Fitting a nanobody to a DUF488 protein

We begin with a nanobody of 118 residues that had no reliable modelled position on its target, a DUF488 domain-containing protein from Chloroflexota. Nobody measured binding here; every structure and outcome came from prediction.

The target sequence was: MALDRKRRRIVTRPAEEIDFYTVGYQGRDIVSFVASLTQARVETLLDIRFTPVSMYKPAFSRKNLETALSAAGIDYLHMPDLGVPSEVRKQAAQSGRRSDIWAWYDEYVVSRFAEGNLDWFFNSANHPIAMMCVERDPRDCHRHLLADALSRHGLISRDI

The starting nanobody was: QVQLQESGGGLVQAGGSLRLSCAASAAIFSDFHMGWYRQAPGKERAAAAAAGPDDDYYAADSVKGRFTISRDNAKNTVYLQMNSLKPEDTAVYYCAAGVDLGEEYDYWGQGTQVTVSS

Computed backbone of the complex, before any changes:
């Protein structure tokens, strides 16, 4: 038998089966945030911020966040390559065009991680995962582009 | 470019109040995170209070119930109301604004000194 370290999910959709989640921490404190993950039975939080620091809400900086998740039995994994570098954000602010962030993300991240094989998704963590960035509305954050790209492989997601 | 201008700092007696204002030189995008940060002598800069774009508010535990942040997008201004001030609130207070992702702030004011005498 060839090495099979991960089982591929069946790419079908019973209405109640969710393959992964997305989540933002805006509007939440750390207690309510962890409670939402626990209610969804998330096994791993995948942090897709380029820089895992929150000057806005320090409880969501990597060290503090990982500690709170560990207390709830949730694994933490940071994948900065799925994030948006500060230079890209600053350029979009200068141009006044938020769509420049989305175009950059499709060209440099979606093309690299979500248009070919998905071994990084299936093999990186205990499932289900929740992919996290800041904004409460996923359409305001790069996570919606990644989730949309994964959905073209038949994966079903829910933002929590 | 966005420039941030703080005002309202100064010397105040313990138990007193101050209101800090931060005016942006350009229109604040509706998705900017705005906040007040402070740096006491010998300490790292830390969040005092912050506001997200959808009335999402944060205050550090040391100032909860005493400091209130608000924003007025029509005036491109964020405010920090500081009540029941204590000597440990003595710090340089910085206004900051960040584009839409909230991971780090892209724009900082020059800071305003708040000194609380006992």
């Amino acid at each position: 038998m060839a090495l099979d370290r991960k089982r591929r999910r069946i790419v079908t959709r019973p209405a109640e089966e969710i393959d992964f989640y997305t989540v933002g921490y805006q509007g939440r404190d750390i207690v309510s945030f962890v409670a939402s993950l626990t209610q969804a039975r998330v096994e791993t939080l995948l942090d897709i911020r380029f820089t895992p620091v929150s000057m806005y809400k320090p409880a969501f900086s990597r060290k503090n966040l990982e500690t709170a998740l560990s207390a709830a039995g949730i694994d933490y994994l940071h994948m900065p390559d799925l994030g948006v570098p500060s230079e890209v954000r600053k350029q979009a602010a200068q141009s006044g065009r938020r769509s420049d962030i989305w175009a950059w993300y499709d060209e440099y991240v979606v093309s690299r991680f979500a248009e070919g094989n998905l071994d990084w998704f299936f093999n990186s963590a205990n499932h289900p995962i929740a992919m996290m960035c800041v904004e409460r509305d996923p359409r305001d954050c790069h996570r919606h582009l990644l989730a949309d790209a994964l959905s073209r492989h038949g994966l079903i997601s829910r933002d929590i | 470019q966005v420039q941030l201008q703080e005002s309202g700092g100064g010397l105040v007696q313990a138990g007193g109040s101050l209101r800090l204002s931060c005016a942006a030189s350009a229109a604040i995008f509706s998705d900017f995170h705005m906040g007040w940060y402070r740096q006491a002598p010998g300490k790292e800069r830390a969040a005092a209070a912050a506001a997200g774009p959808d009335d999402d508010y944060y205050a550090a535990d040391s100032v909860k119930g005493r400091f209130t942040i608000s924003r007025d997008n029509a005036k491109n201004t964020v405010y920090l109301q500081m009540n029941s001030l204590k000597p440990e609130d003595t710090a340089v207070y910085y206004c900051a604004a960040g584009v839409d992702l909230g991971e780090e702030y892209d724009y900082w004011g020059q800071g305003t000194q708040v000194t609380v005498s006992s």

Residues are numbered sequentially along each chain, without an antibody numbering scheme. Each candidate was built from the best design so far, which I'll call the parent sequence, and compared with it.

Carrying phenylalanine in place of Tyr58, in CDR2, the first candidate was predicted to bind much like the parent sequence. The new ring lay against the target's Tyr56 and Pro58, but there was no dependable earlier pose for comparison. The swap was not kept.

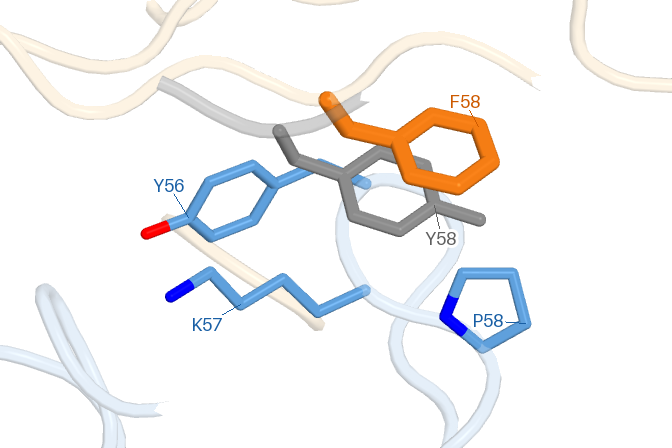
Phenylalanine in place of binder Tyr58, with the old side chain gray, the new one orange, and target Tyr56, Lys57 and Pro58 blue. These views use one predicted model apiece and draw its polar contacts as dashes; only those that persist from model to model count as bonds in the text.

The form with glutamate in place of Asp54, also in CDR2, was modelled to grip the target about as tightly. The longer acid only grazed the target's Gln26, and Asp54 stayed.

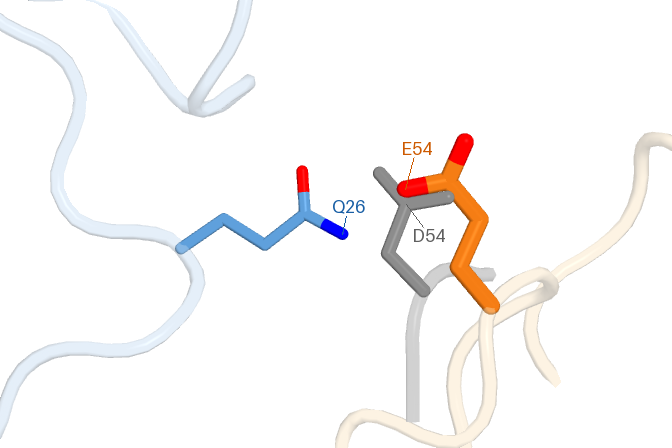
Glutamate in place of binder Asp54, with target Gln26.

With methionine in place of Tyr107, in CDR3, the predicted interaction was essentially unchanged. Neither version settled into a trustworthy pose, so contacts could tell us nothing. Tyr107 remained.

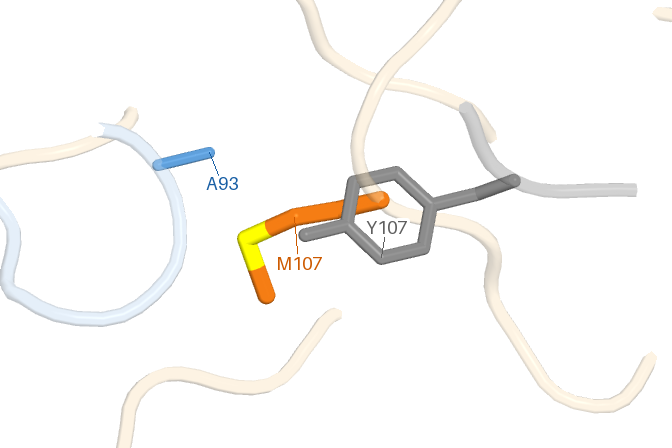
Methionine in place of binder Tyr107, with target Ala93.

Phenylalanine in place of Val99, in CDR3, was evaluated next, and the computed call was favorable. Where there had been no reliable pose, the ring now rested on the target's Ala92, Ala93 and Ile101. These nonpolar helical residues plausibly gave the loop an anchor. This candidate became the parent sequence.

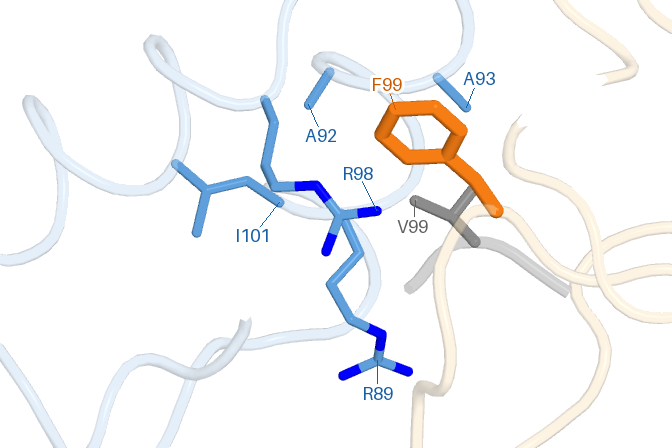
Phenylalanine in place of binder Val99, with target Ala92, Ala93 and Ile101.

After tyrosine in place of Ile28, arginine in place of Gly52 and glutamine in place of Glu104, predicted binding improved. In CDR1, Ile28 had touched the target's Ala93; tyrosine lay along Ser95 and Gly96, hydrogen bonding to the Ser95 backbone. In CDR2, Gly52 had brushed the target's Tyr56, whereas arginine formed a salt bridge with Glu135. In CDR3, glutamine traded a salt bridge to the target's Arg89 for hydrogen bonds to Arg89 and Thr51. This candidate alone could not apportion the credit, and all three swaps went forward.

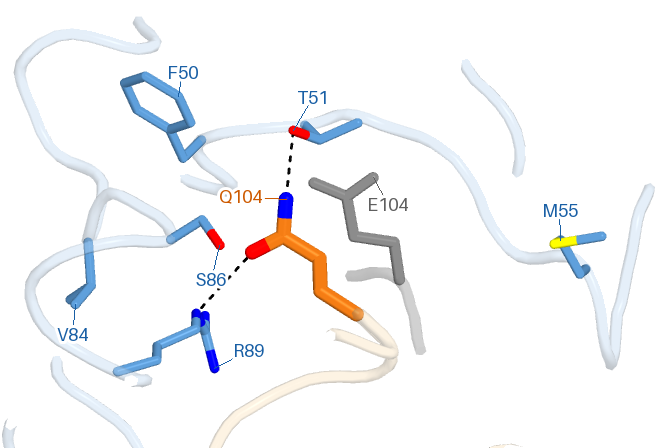
Glutamine in place of binder Glu104, with target Thr51 and Arg89.

With serine in place of Asp106, in CDR3, the modelled interface was far less stable. The aspartate had hydrogen bonded to the target's Ser86 and leaned on Lys90; with serine, the binder had no dependable pose at all. Serine may have been too short, or lacked the charge this basic helix favored. Asp106 stayed.

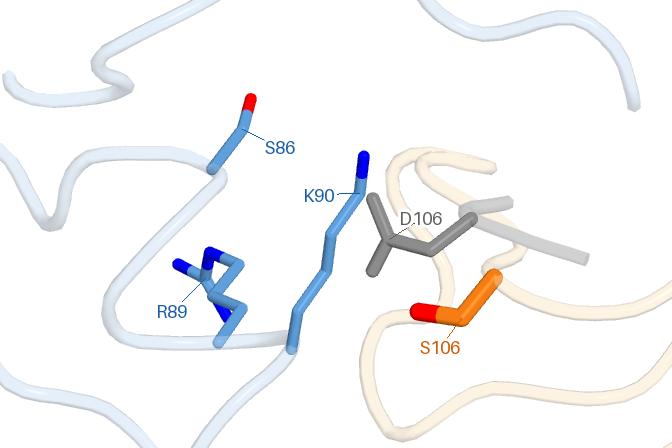
Serine in place of binder Asp106, with target Ser86, Arg89 and Lys90.

Carrying glycine in place of Arg52, the next candidate was predicted to be a weaker binder. The salt bridge to the target's Glu135 vanished, and the binder's framework Ala47 left the target's Met55 and Tyr56, although hydrogen bonds lost earlier returned. This reversal isolated the arginine, suggesting that it contributed in its own right, and it was retained.

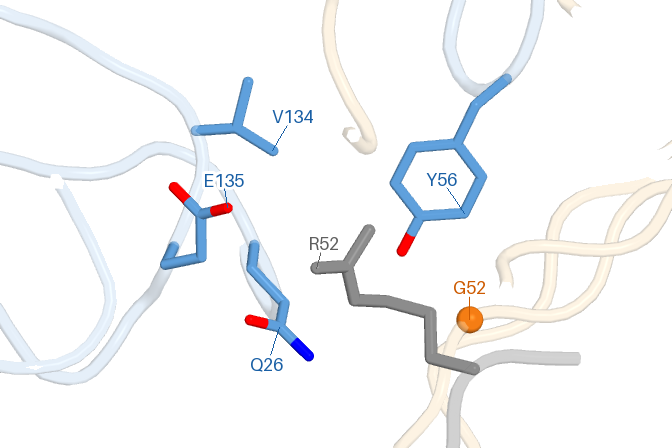
Glycine in place of binder Arg52, with target Tyr56 and Glu135.

The form with glycine in place of Arg52, valine in place of Phe99 and glutamate in place of Gln104 was predicted to grip far less tightly. The pose shifted, and the bridge to the target's Glu135 went again. Valine touched the target's Arg89 and Ala93 but missed Ala92 and Gly96, while glutamate found no lasting partner. The loss exceeded that from removing arginine alone, though the other two swaps could not be separated. None was kept.

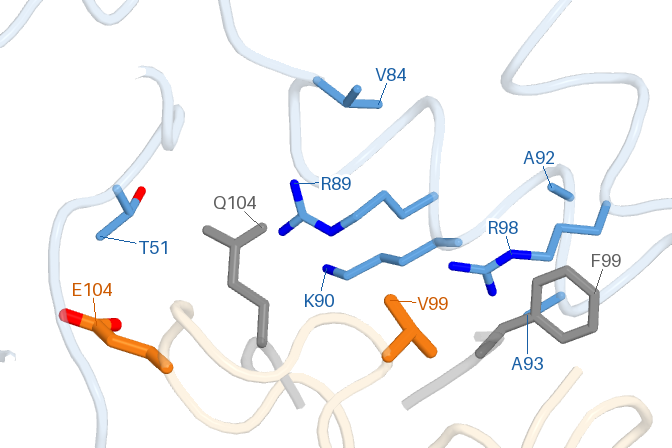
Valine in place of binder Phe99 and glutamate in place of Gln104, with target Thr51, Arg89, Ala92 and Ala93.

With phenylalanine in place of Asp100, in CDR3, the predicted interaction was strengthened. The aspartate had formed a salt bridge with the target's Arg98; the ring instead settled against Arg98, Trp102 and Asp140. Meanwhile the binder's Asp31, in CDR1, took up a bridge to Arg98, and its Phe99 gained contact with Arg98 and Ile101. The design seems to have added packing while keeping a partner for that charge. This became the parent sequence.

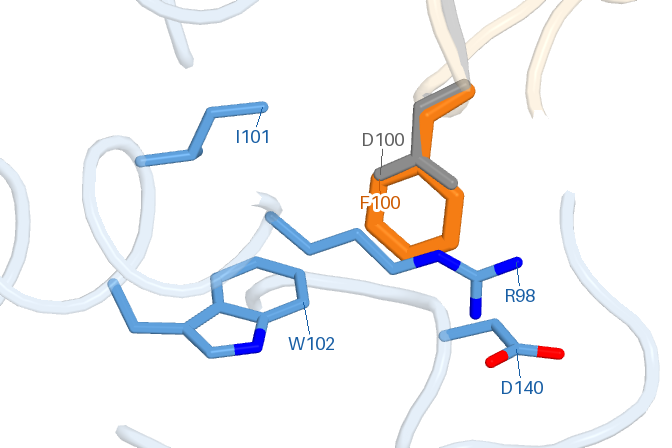
Phenylalanine in place of binder Asp100, with target Arg98, Trp102 and Asp140.

Tryptophan in place of Phe100 received a neutral computed call. The larger ring still met the target's Arg98 and Asp140, adding a hydrogen bond to the Asp140 backbone but losing Trp102. Gain and loss may have cancelled, and Phe100 stayed.

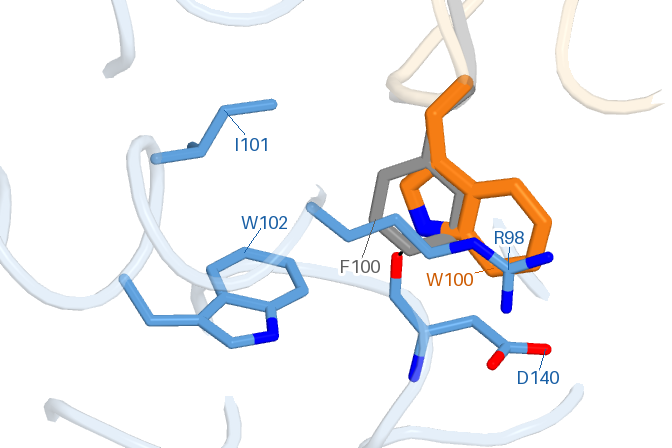
Tryptophan in place of binder Phe100, with target Arg98, Trp102 and Asp140.

After tyrosine in place of Asp31, asparagine in place of Arg52 and tryptophan in place of Phe99, predicted binding deteriorated sharply. Salt bridges to the target's Arg98 and Glu135 gave way to simple contacts, tyrosine with Arg98 and asparagine with Tyr56. Tryptophan kept the target's Ala92, Ala93 and Arg98 but lost Gly96, Arg97 and Ile101. Lost charge pairing and poorer ring fit could both have mattered. The candidate was dropped.

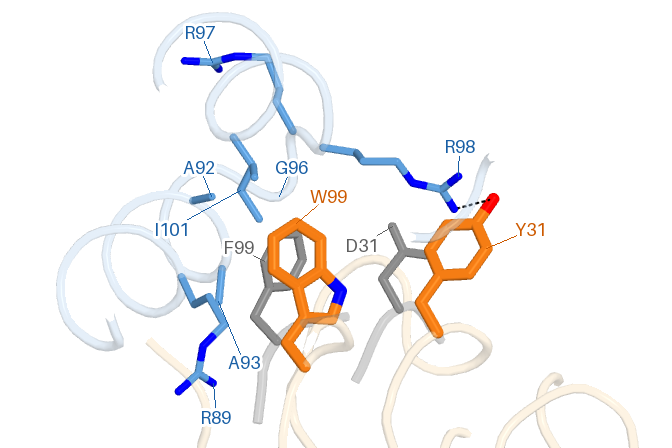
Tryptophan in place of binder Phe99 and tyrosine in place of Asp31, with target Ala92, Ala93, Arg98 and Ile101.

With tyrosine in place of Asp31, tyrosine in place of Phe100 and asparagine in place of Gly102, the computed interface was much less stable. Position 31 lost its salt bridge and had no steady contact, while Tyr100 held only the target's Arg98. In CDR3, Asn102 touched the target's Arg89 but lacked glycine's backbone hydrogen bond to Glu135. No single swap could be blamed, and the parent sequence stood.

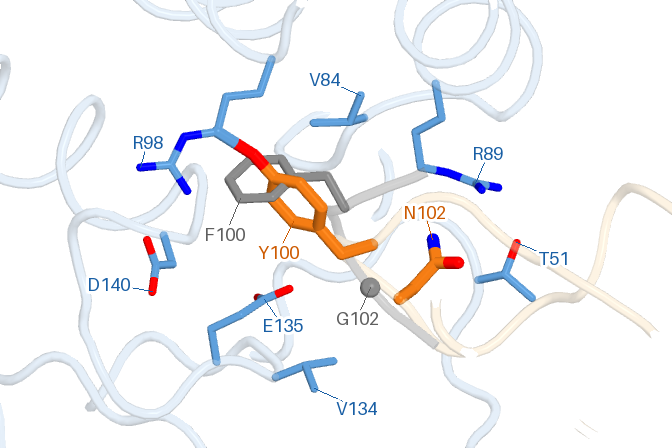
Tyrosine in place of binder Phe100 and asparagine in place of Gly102, with target Arg89, Arg98, Glu135 and Asp140.

Carrying proline in place of Phe99, the binder was predicted to be weaker. Proline reached only the target's Arg89 and Ala93, abandoning most of the phenylalanine's patch. The binder's Asp31 also lost the target's Arg98, and its Phe100 lost Trp102, so the ring at 99 probably helped position other residues. Phe99 was retained.

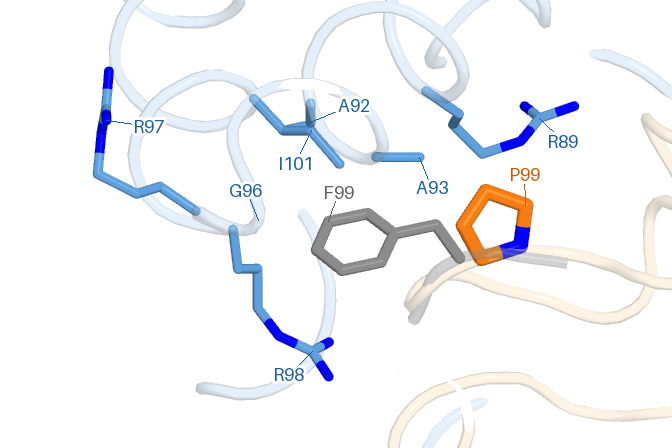
Proline in place of binder Phe99, with target Arg89, Ala92, Ala93, Arg98 and Ile101.

The form with lysine in place of Ala50, arginine in place of Tyr58 and tryptophan in place of Glu103 was modelled to grip far more loosely. No credible pose survived. In CDR2, Ala50 and Tyr58 had both rested on the target's Tyr56, with Tyr58 also touching Lys57; in CDR3, Glu103 had hydrogen bonded to the target's Tyr25 and Ser54. Crowding, repulsion from Lys57 or lost hydrogen bonds could each have contributed. The swaps were discarded.

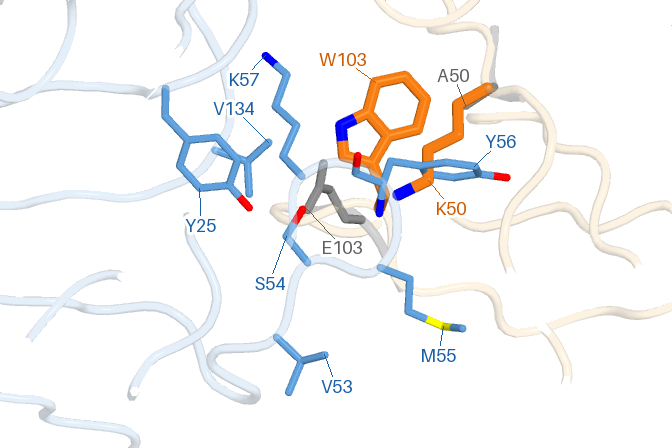
Tryptophan in place of binder Glu103 and lysine in place of Ala50, laid onto the parent sequence's pose, with target Tyr25, Ser54 and Tyr56.

With aspartate in place of Gly102, the predicted interaction grew stronger. Aspartate kept glycine's backbone hydrogen bond to the target's Glu135 and added a salt bridge to Arg89. That pairing apparently outweighed the nearby like charge of Glu135, along with the loss of the binder's Tyr58 hydrogen bond and of Phe100's contact with the target's Asp140. The swap was kept.

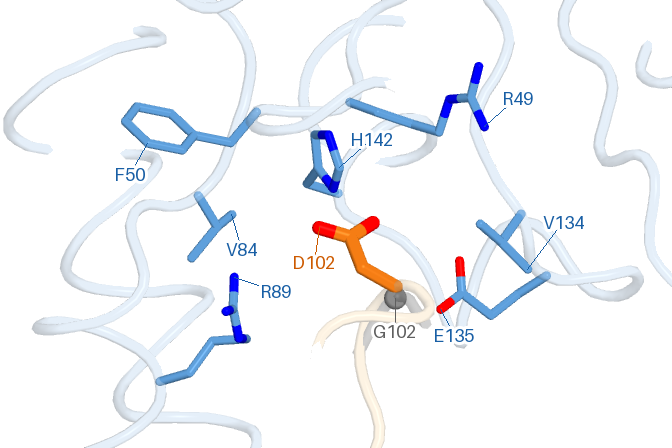
Aspartate in place of binder Gly102, with target Arg89 and Glu135.

That candidate was the best overall, with a confidently modelled interface and far better predicted binding than the start. It carried Tyr28, Arg52, Phe99, Phe100, Asp102 and Gln104.

Its sequence was: QVQLQESGGGLVQAGGSLRLSCAASAAYFSDFHMGWYRQAPGKERAAAAAARPDDDYYAADSVKGRFTISRDNAKNTVYLQMNSLKPEDTAVYYCAAGFFLDEQYDYWGQGTQVTVSS

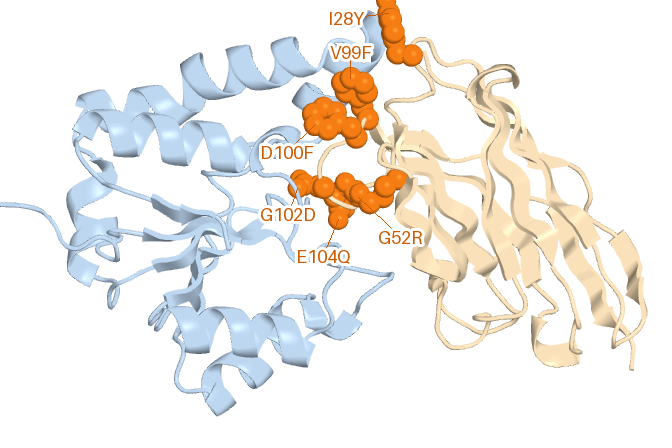
The final complex, with the target pale blue, the binder pale orange and the side chains that differ from the start as orange spheres.

So what did this target want? The predictions favored aromatic rings in CDR3: phenylalanine at binder position 99, over the target's Ala92, Ala93 and Ile101, and phenylalanine or tryptophan at 100, against its Arg98. Around those rings they favored complementary charges, with the binder's Arg52 facing Glu135, its Asp102 facing Arg89, and its Asp106 meeting Ser86 and Arg89.

The evidence was less direct for the binder's Tyr28, Asp31, Glu103 and Gln104, which were only ever changed alongside other residues. The same caution applied to a small side chain at binder position 50, which joined framework Tyr37 and Ala47 in packing against the target's Tyr56.

The predictions argued against valine or proline at 99, glycine at 52 and serine at 106, and, more tentatively, against removing the acids at 31 and 103 or putting long basic side chains beside the target's Tyr56 and Lys57.